Side-chain preferences of an antibody Fv against the TMED5 GOLD domain

The target is the GOLD domain of mouse transmembrane emp24 domain-containing protein 5: KECFYQPMPLKASLEIEYQVLDGGELDIDFHLTSPEGRTLVFEQRKSDGVHTIETEDGDYMFCFDNTFSTISEKVIFFELIL

The starting binder is an antibody Fv: VH: QVQLVQSGAEVKKPGASVKVSCKASGYTSRLQDFHWVRQAPGQGLEWMGRIHPIADYTKYAPRLQDRVTMTRDTSTSTVYMELSSLRSEDTAVYYCARQQPERSRNEEYGFYWGQGTTVTVSS VL: DVVMTQSPLSLPVTLGQPASISCKSSQSLVSSNGETRLNWFQQRPGQSPRRLIYKVSNRDSGVPDRFSGSGSGTDFTLKISRVEAEDVGVYYCMQDLGSVWTFGQGTRLEIK

Predicted complex (target, then binder):
């Protein structure tokens, strides 16, 4: 499980696009959490995703979680568009 | 429209190397994943490997991993496949192919093939 | 290592008649999210392949509705409801469940 933080200002745009490049069945669990700890996006066993959020002031956390997989290292490409 | 345009036919001697290019156009997504597939005369399709040019990530078919190298030039939207220590059984049409991600910014889902590059290995 | 096995390898068909091609995988192609990663390609004589069907039964853009795919798990079928002259070529199944693609041997469709 790898988590990343992106500080954002009020009323801005945060877009994340990700793609699983390698590992097992090319699947990953993804979640995005608001500065207050509220889950904004949660999706399981996906190979790609695109999510756009209008932000509040604070640190947004997004995580790529492969703990459901016992046999595969995952390779993920992602891009943030601010 | 997405287009994959490959370099021209090559004739090589055993032991030489060949480098085939595949130039992509007509797309805007940064989620790019390219594959190389070859087809010997009268035979089926054989997967050789893949490259993600933005991430600079490669994976090769185990049978070819000692002889194949895939590289890229992101400034020209071009990926390359180089096969070394050529043998007569490497005579084939070499295709590049791209499968677009289902969910991606600003792109329609699709699957595209280059026109193929004939490589002939003979004495 | 996933092995994809097609049958028949040669399929002569009368124009206007249906055709059916089988593909079997050595292991399940169902992913953890429930999707089944089986594709069908057509290669006309002298041309590059083109995808016809993805995820078992979804037709790619521009593919005529006379082409249909079905199956589950390890057993899959491509059907052509009425064969036309332009359908001559080789048909391949392919799995993309992981980062490695594996193709079947191909089924050559010919008009008799």
């Amino acid at each position: 499980k790898e988590c990343f933080y992106q500080p954002m200002p009020l009323k801005a745009s945060l877009e994340i696009e990700y793609q699983v490049l390698d590992g097992g069945e090319l699947d990953i669990d993804f979640h995005l959490t608001s500065p207050e700890g509220r889950t904004l996006v949660f999706e399981q066993r996906k190979s790609d995703g695109v999510h756009t959020i209008e932000t509040e002031d604070g640190d947004y956390m997004f995580c790529f979680d492969n703990t459901f997989s016992t046999i595969s290292e995952k390779v993920i490409f992602f891009e943030l568009i601010l | 429209q997405v287009q994959l345009v490959q370099s021209g036919a090559e004739v090589k001697k055993p032991g030489a190397s060949v480098k085939v290019s595949c130039k992509a156009s007509g797309y805007t997504s940064r989620l790019q994943d390219f594959h190389w597939v070859r087809q010997a005369p009268g035979q089926g399709l054989e997967w050789m490997g893949r490259i993600h040019p933005i991430a600079d990530y490669t994976k090769y078919a185990p049978r070819l991993q000692d002889r194949v190298t895939m590289t890229r030039d992101t400034s020209t939207s071009t990926v390359y496949m180089e096969l070394s220590s050529l043998r007569s059984e490497d005579t084939a049409v070499y295709y590049c192919a791209r499968q677009q991600p289902e969910r991606s910014r600003n792109e329609e889902y699709g699957f595209y093939w280059g026109q193929g590059t004939t490589v002939t290995v003979s004495s | 290592d996933v092995v994809m096995t097609q049958s028949p390898l040669s399929l002569p068909v009368t124009l206007g008649q249906p055709a059916s091609i089988s593909c079997k995988s050595s292991q399940s192609l169902v992913s953890s999210n429930g999707e089944t990663r089986l594709n069908w390609f057509q290669q006309r004589p002298g041309q590059s392949p083109r995808r016809l069907i993805y995820k078992v039964s979804n037709r790619d853009s521009g593919v005529p509705d006379r082409f249909s795919g079905s199956g589950s798990g390890t057993d899959f079928t491509l059907k052509i409801s009425r064969v036309e002259a332009e359908d001559v070529g080789v048909y391949y199944c392919m799995q993309d469940l992981g980062s490695v693609w594996t193709f079947g041997q191909g089924t050559r469709l010919e008009i008799k």

Binder residues carry the prefix H: (heavy) or L: (light), target residues carry none, and numbering is sequential along each chain. Every structure and binding outcome here is computed, not measured.

The site is mostly strand and rich in acidic residues. CDR-H1 and CDR-H2 cover Q19 and a hydrophobic patch of L21, V75 and F77, bordered by D22 and E79. CDR-H3 lies along D48 and G49, while the light chain meets the loop bearing E25, L26 and D27. Each variant is compared with the parent sequence, the best design up to that point.

The first variant is H:R103K/L:S31R/L:S32Q. H:R103 forms salt bridges with E43 and D48, L:S31 grazes E25, and L:S32 hydrogen-bonds to E25 and D27. If we introduce these swaps, predicted binding stays about level, and the parent sequence is kept. L:R31 bonds to S47 and the E25 backbone, but H:K103 lacks the salt bridges and L:Q32 loses D27, so gains may cancel losses.

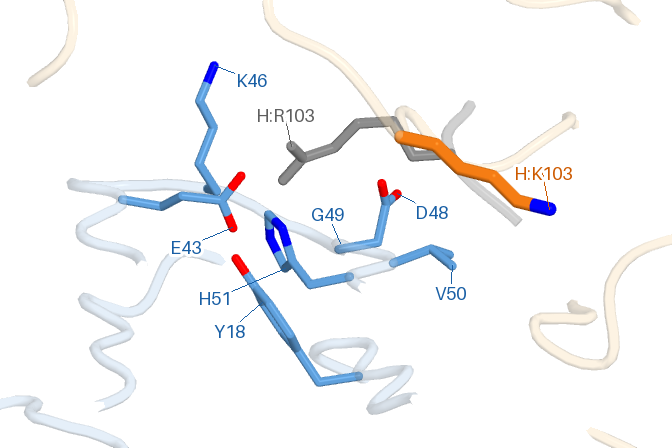
H:R103K near E43, D48 and V50, with the old side chain gray, the new one orange and target residues blue. In every panel, a dashed line is a polar contact in that particular model; the text counts only contacts that most of the models share.

H:R30H replaces an arginine that pairs with E79. With this swap introduced, predicted affinity holds roughly steady, and the arginine stays. Histidine hydrogen-bonds to E79 and rests against F77, which may make up for the salt bridge.

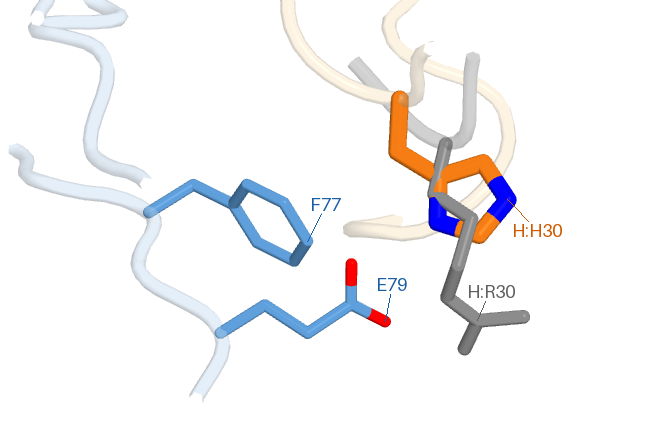
H:R30H with F77 and E79.

L:S32D alters the serine that bonds to E25 and D27 and touches R45. For this binder, modelled association is on par with the parent sequence, which is retained. Aspartate sits near the like charges of E25 and D27, but its backbone bond to E25 survives and may matter more than the side chain.

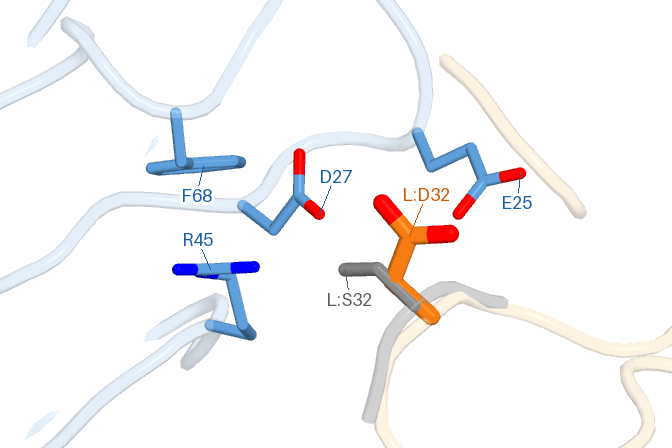
L:S32D with E25, D27 and R45.

H:R103M removes the charge that pairs with E43 and D48. For this variant, computed affinity is essentially unchanged, and the swap is set aside. Methionine keeps the backbone bond to D48 and lies against D48 and G49, suggesting that the salt bridges are dispensable.

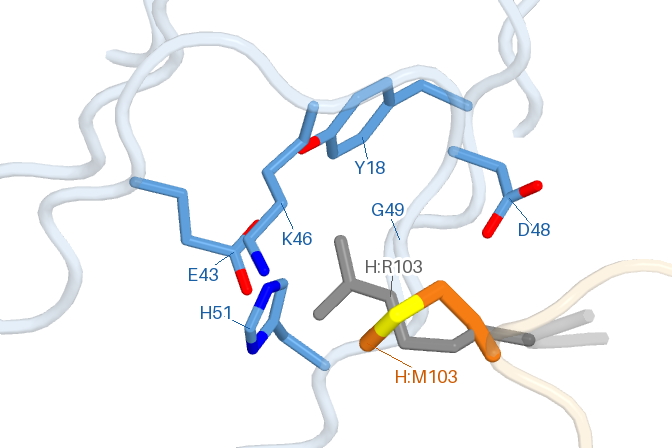
H:R103M with E43, D48 and G49.

H:R103G removes the same side chain altogether, including its packing against D48 and G49. Built from the parent sequence, this variant is predicted to be neither stronger nor weaker and is not adopted. Only the backbone bond to D48 remains, so the main chain probably does the useful work here.

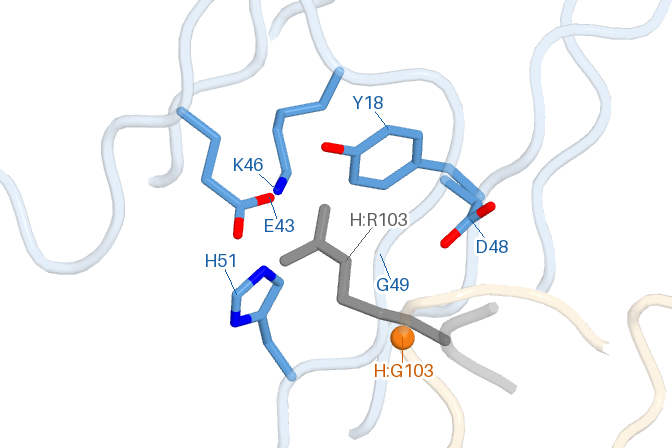
H:R103G with E43, D48 and G49.

H:I54G/H:Y57I/H:R105Y spans two loops. H:I54 touches F77, H:Y57 covers L21 and V75 and bonds to D22, and H:R105 pairs with E15 and E17. When it comes to this combination, predicted binding gets far worse, and it is discarded. The binder cannot be placed reliably, so its new contacts are unknown. Uncovering the hydrophobic patch is a plausible cause, though no single swap can be blamed.

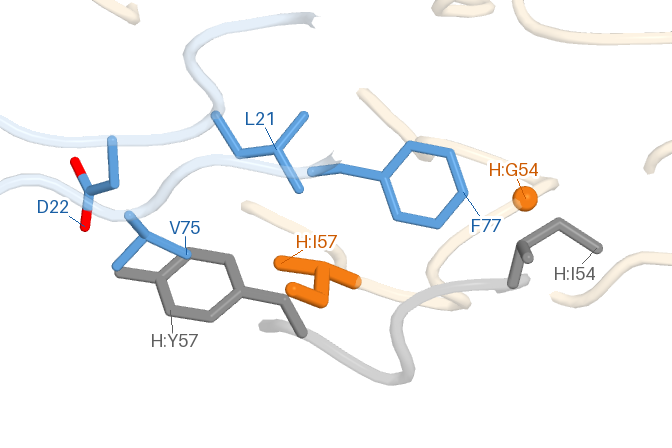
H:Y57I and H:I54G with L21, D22, V75 and F77.

L:S31R, now alone, lengthens the serine that grazes E25. If we introduce it, we see tighter predicted binding, and this variant becomes the parent sequence. Arginine lies along E25 and hydrogen-bonds to its backbone and to S47. Its reach and positive charge probably suit this acidic loop, and the accompanying swaps in the first variant may have masked the benefit.

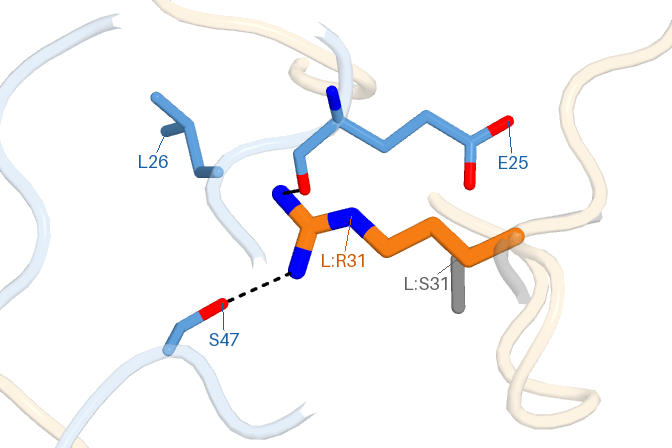
L:S31R with E25, L26 and S47.

H:R105M/L:L97Y/L:S99W changes an arginine paired with E15 and E17, a leucine against E25 and a serine bonded to D22. With these swaps introduced, predicted affinity falls, and none is kept. L:Y97 bonds to E25 and L:W99 meets L26, but H:M105 finds no lasting partner and H:L31 loses its packing on E17, Y18 and Q19. The lost charge or the added bulk may unsettle the heavy chain.

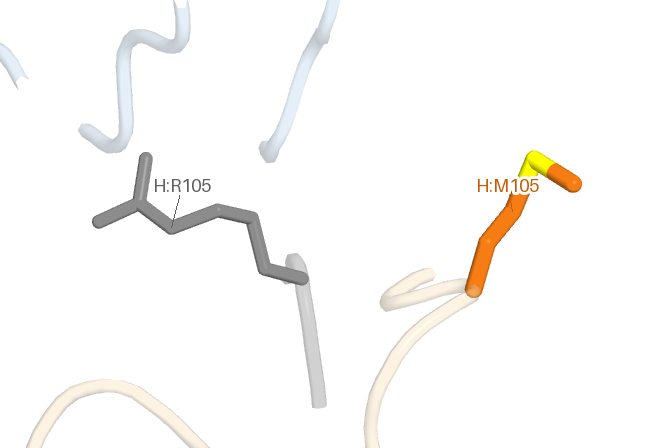
H:R105M, with the old binder laid onto the new pose and no target residue near enough to draw.

L:S99A removes the hydroxyl that bonds to D22. For the binder carrying it, modelled association is slightly favored over the parent sequence, and the swap is carried forward. Alanine simply rests against D22. The contacts do not readily explain this small gain.

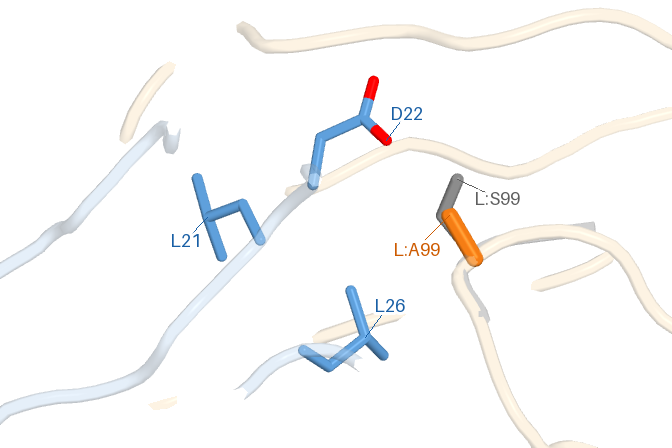
L:S99A with L21, D22 and L26.

H:D33F/H:P101G/H:R103S replaces an aspartate that skims Q19, a proline against D48 and the arginine paired with E43 and D48. For this variant, predicted affinity improves greatly, making it the parent sequence. H:F33 packs against Q19 and L21, and the neighboring H:Q32 gains a backbone bond to Q19. H:S103 bonds to both the side chain and backbone of D48, while H:G101 makes little contact. Trading a negative charge for an aromatic ring beside L21 plausibly helps on an acidic target, but the three contributions are not separated.

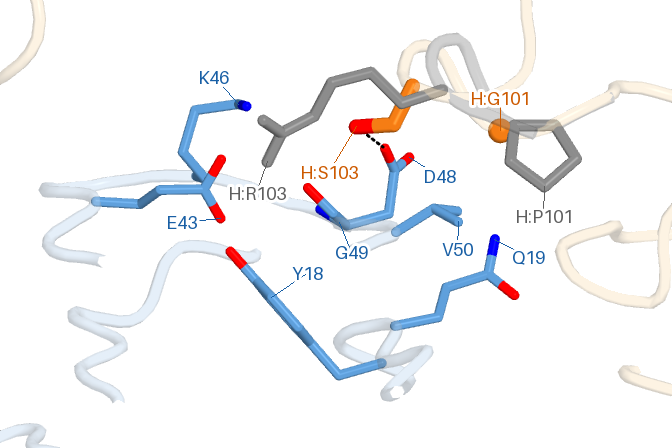
H:R103S and H:P101G with Q19, E43, D48 and G49.

H:S103R/L:R31S/L:G98Y reverts the serine bonded to D48 and the arginine bonded to E25 and S47, and enlarges a glycine near G24 and L26. Against the parent sequence, it is predicted to be the weaker binder and is dropped. H:R103 regains E43 but approaches the positive K46, while L:S31 and L:Y98 hardly reach the target. Losing L:R31 probably contributes, given its benefit alone.

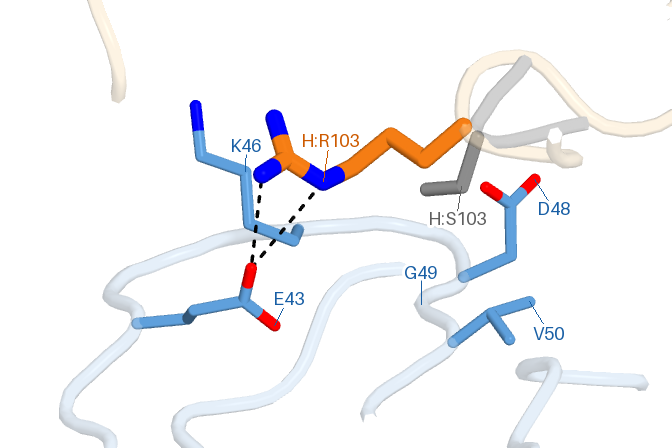
H:S103R with E43, K46 and D48.

H:S103G/H:N106G/L:A99S changes the serine on D48, an asparagine with no lasting target contact and an alanine now against L26. Here predicted binding stays about where it was, and the parent sequence stands. H:G103 keeps its backbone bond to D48 and L:S99 recovers the bond to D22, again suggesting that H:103 needs little beyond its main chain.

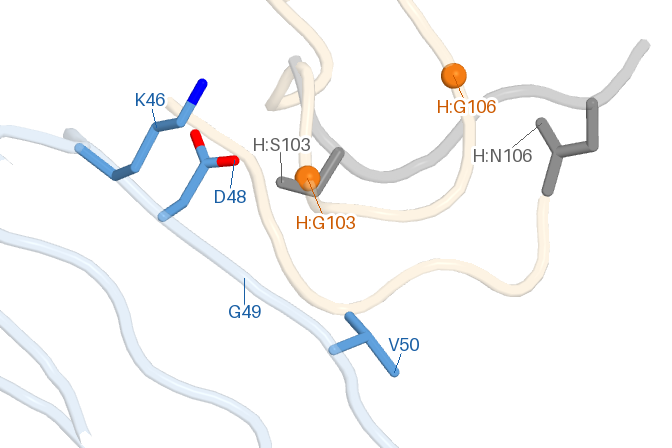
H:S103G and H:N106G with K46, D48, G49 and V50.

In H:Q32N/H:A55S/L:S32Y, the outgoing glutamine bonds through its backbone to Q19, the alanine touches F77, and the serine bonds to E25 and D27. If we introduce these swaps, we see looser predicted binding, and they are not retained. H:N32 loses the Q19 bond, H:S55 only brushes L21 and F77, and L:Y32 trades the D27 bond for contact with R45. A hydroxyl may suit the hydrophobic patch poorly, though either lost bond could also matter.

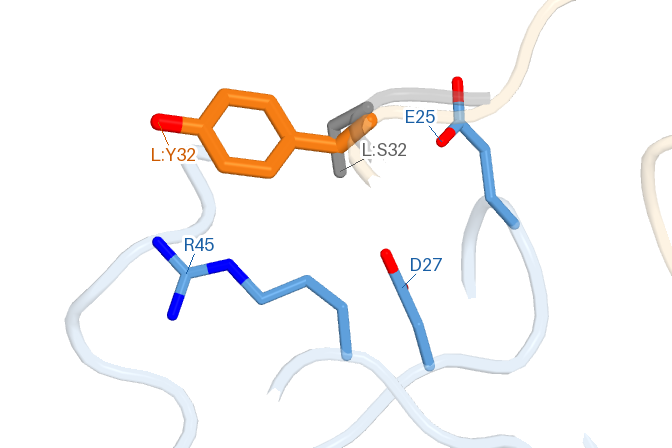
L:S32Y with E25, D27 and R45.

L:R31Y replaces the arginine that bonds to S47 and the E25 backbone. With it introduced, computed affinity holds about steady, and the arginine stays. Tyrosine lies against E25 and D27 and bonds to the L26 backbone, so reach and hydrogen bonding seem to matter more here than charge.

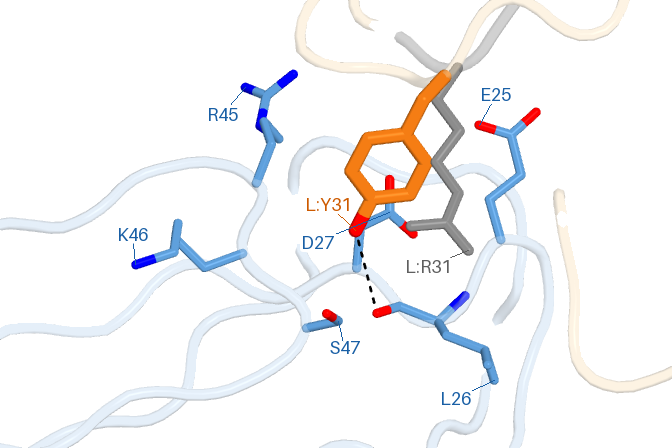
L:R31Y with E25, L26, D27 and S47.

The best design overall carries H:D33F/H:P101G/H:R103S/L:S31R/L:S99A, has a confidently modelled interface and is predicted to bind far better than the start: VH: QVQLVQSGAEVKKPGASVKVSCKASGYTSRLQFFHWVRQAPGQGLEWMGRIHPIADYTKYAPRLQDRVTMTRDTSTSTVYMELSSLRSEDTAVYYCARQQGESSRNEEYGFYWGQGTTVTVSS VL: DVVMTQSPLSLPVTLGQPASISCKSSQSLVRSNGETRLNWFQQRPGQSPRRLIYKVSNRDSGVPDRFSGSGSGTDFTLKISRVEAEDVGVYYCMQDLGAVWTFGQGTRLEIK

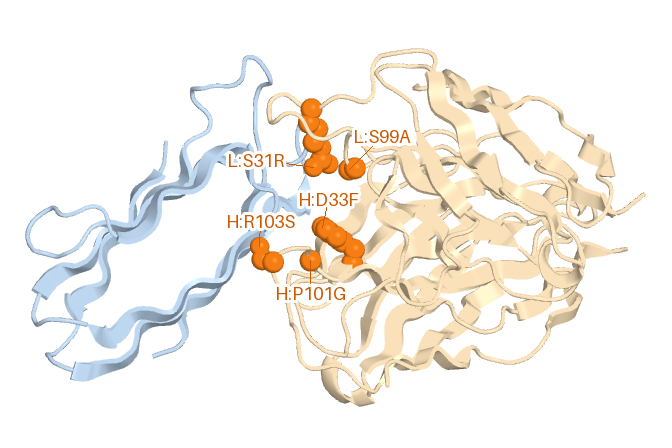
The final complex, with the target pale blue, the binder pale orange and side chains that differ from the start as orange spheres.

The predictions favor a binder that covers Q19 and the L21, V75 and F77 patch with nonpolar or aromatic side chains: H:L31, H:F33, H:H52, H:I54, H:A55 and H:Y57. At the rim, H:R30 and H:K59 pair with E79 and D22, although histidine also serves at H:30. Backbone bonds hold Q19 through H:32, D48 through H:102 and H:103, and E25 through L:32. H:103 accepts varied side chains, with serine appearing alongside H:F33 and H:G101 in the best combination. L:31 prefers a long hydrogen-bond donor, arginine or tyrosine, to serine, and L:99 does well with a small residue, alanine by a slight margin. The changes to avoid are known only from combined swaps: trimming the CDR-H2 cover or making it more polar, and adding bulky aromatics to CDR-L3 while giving up H:R105 or L:R31.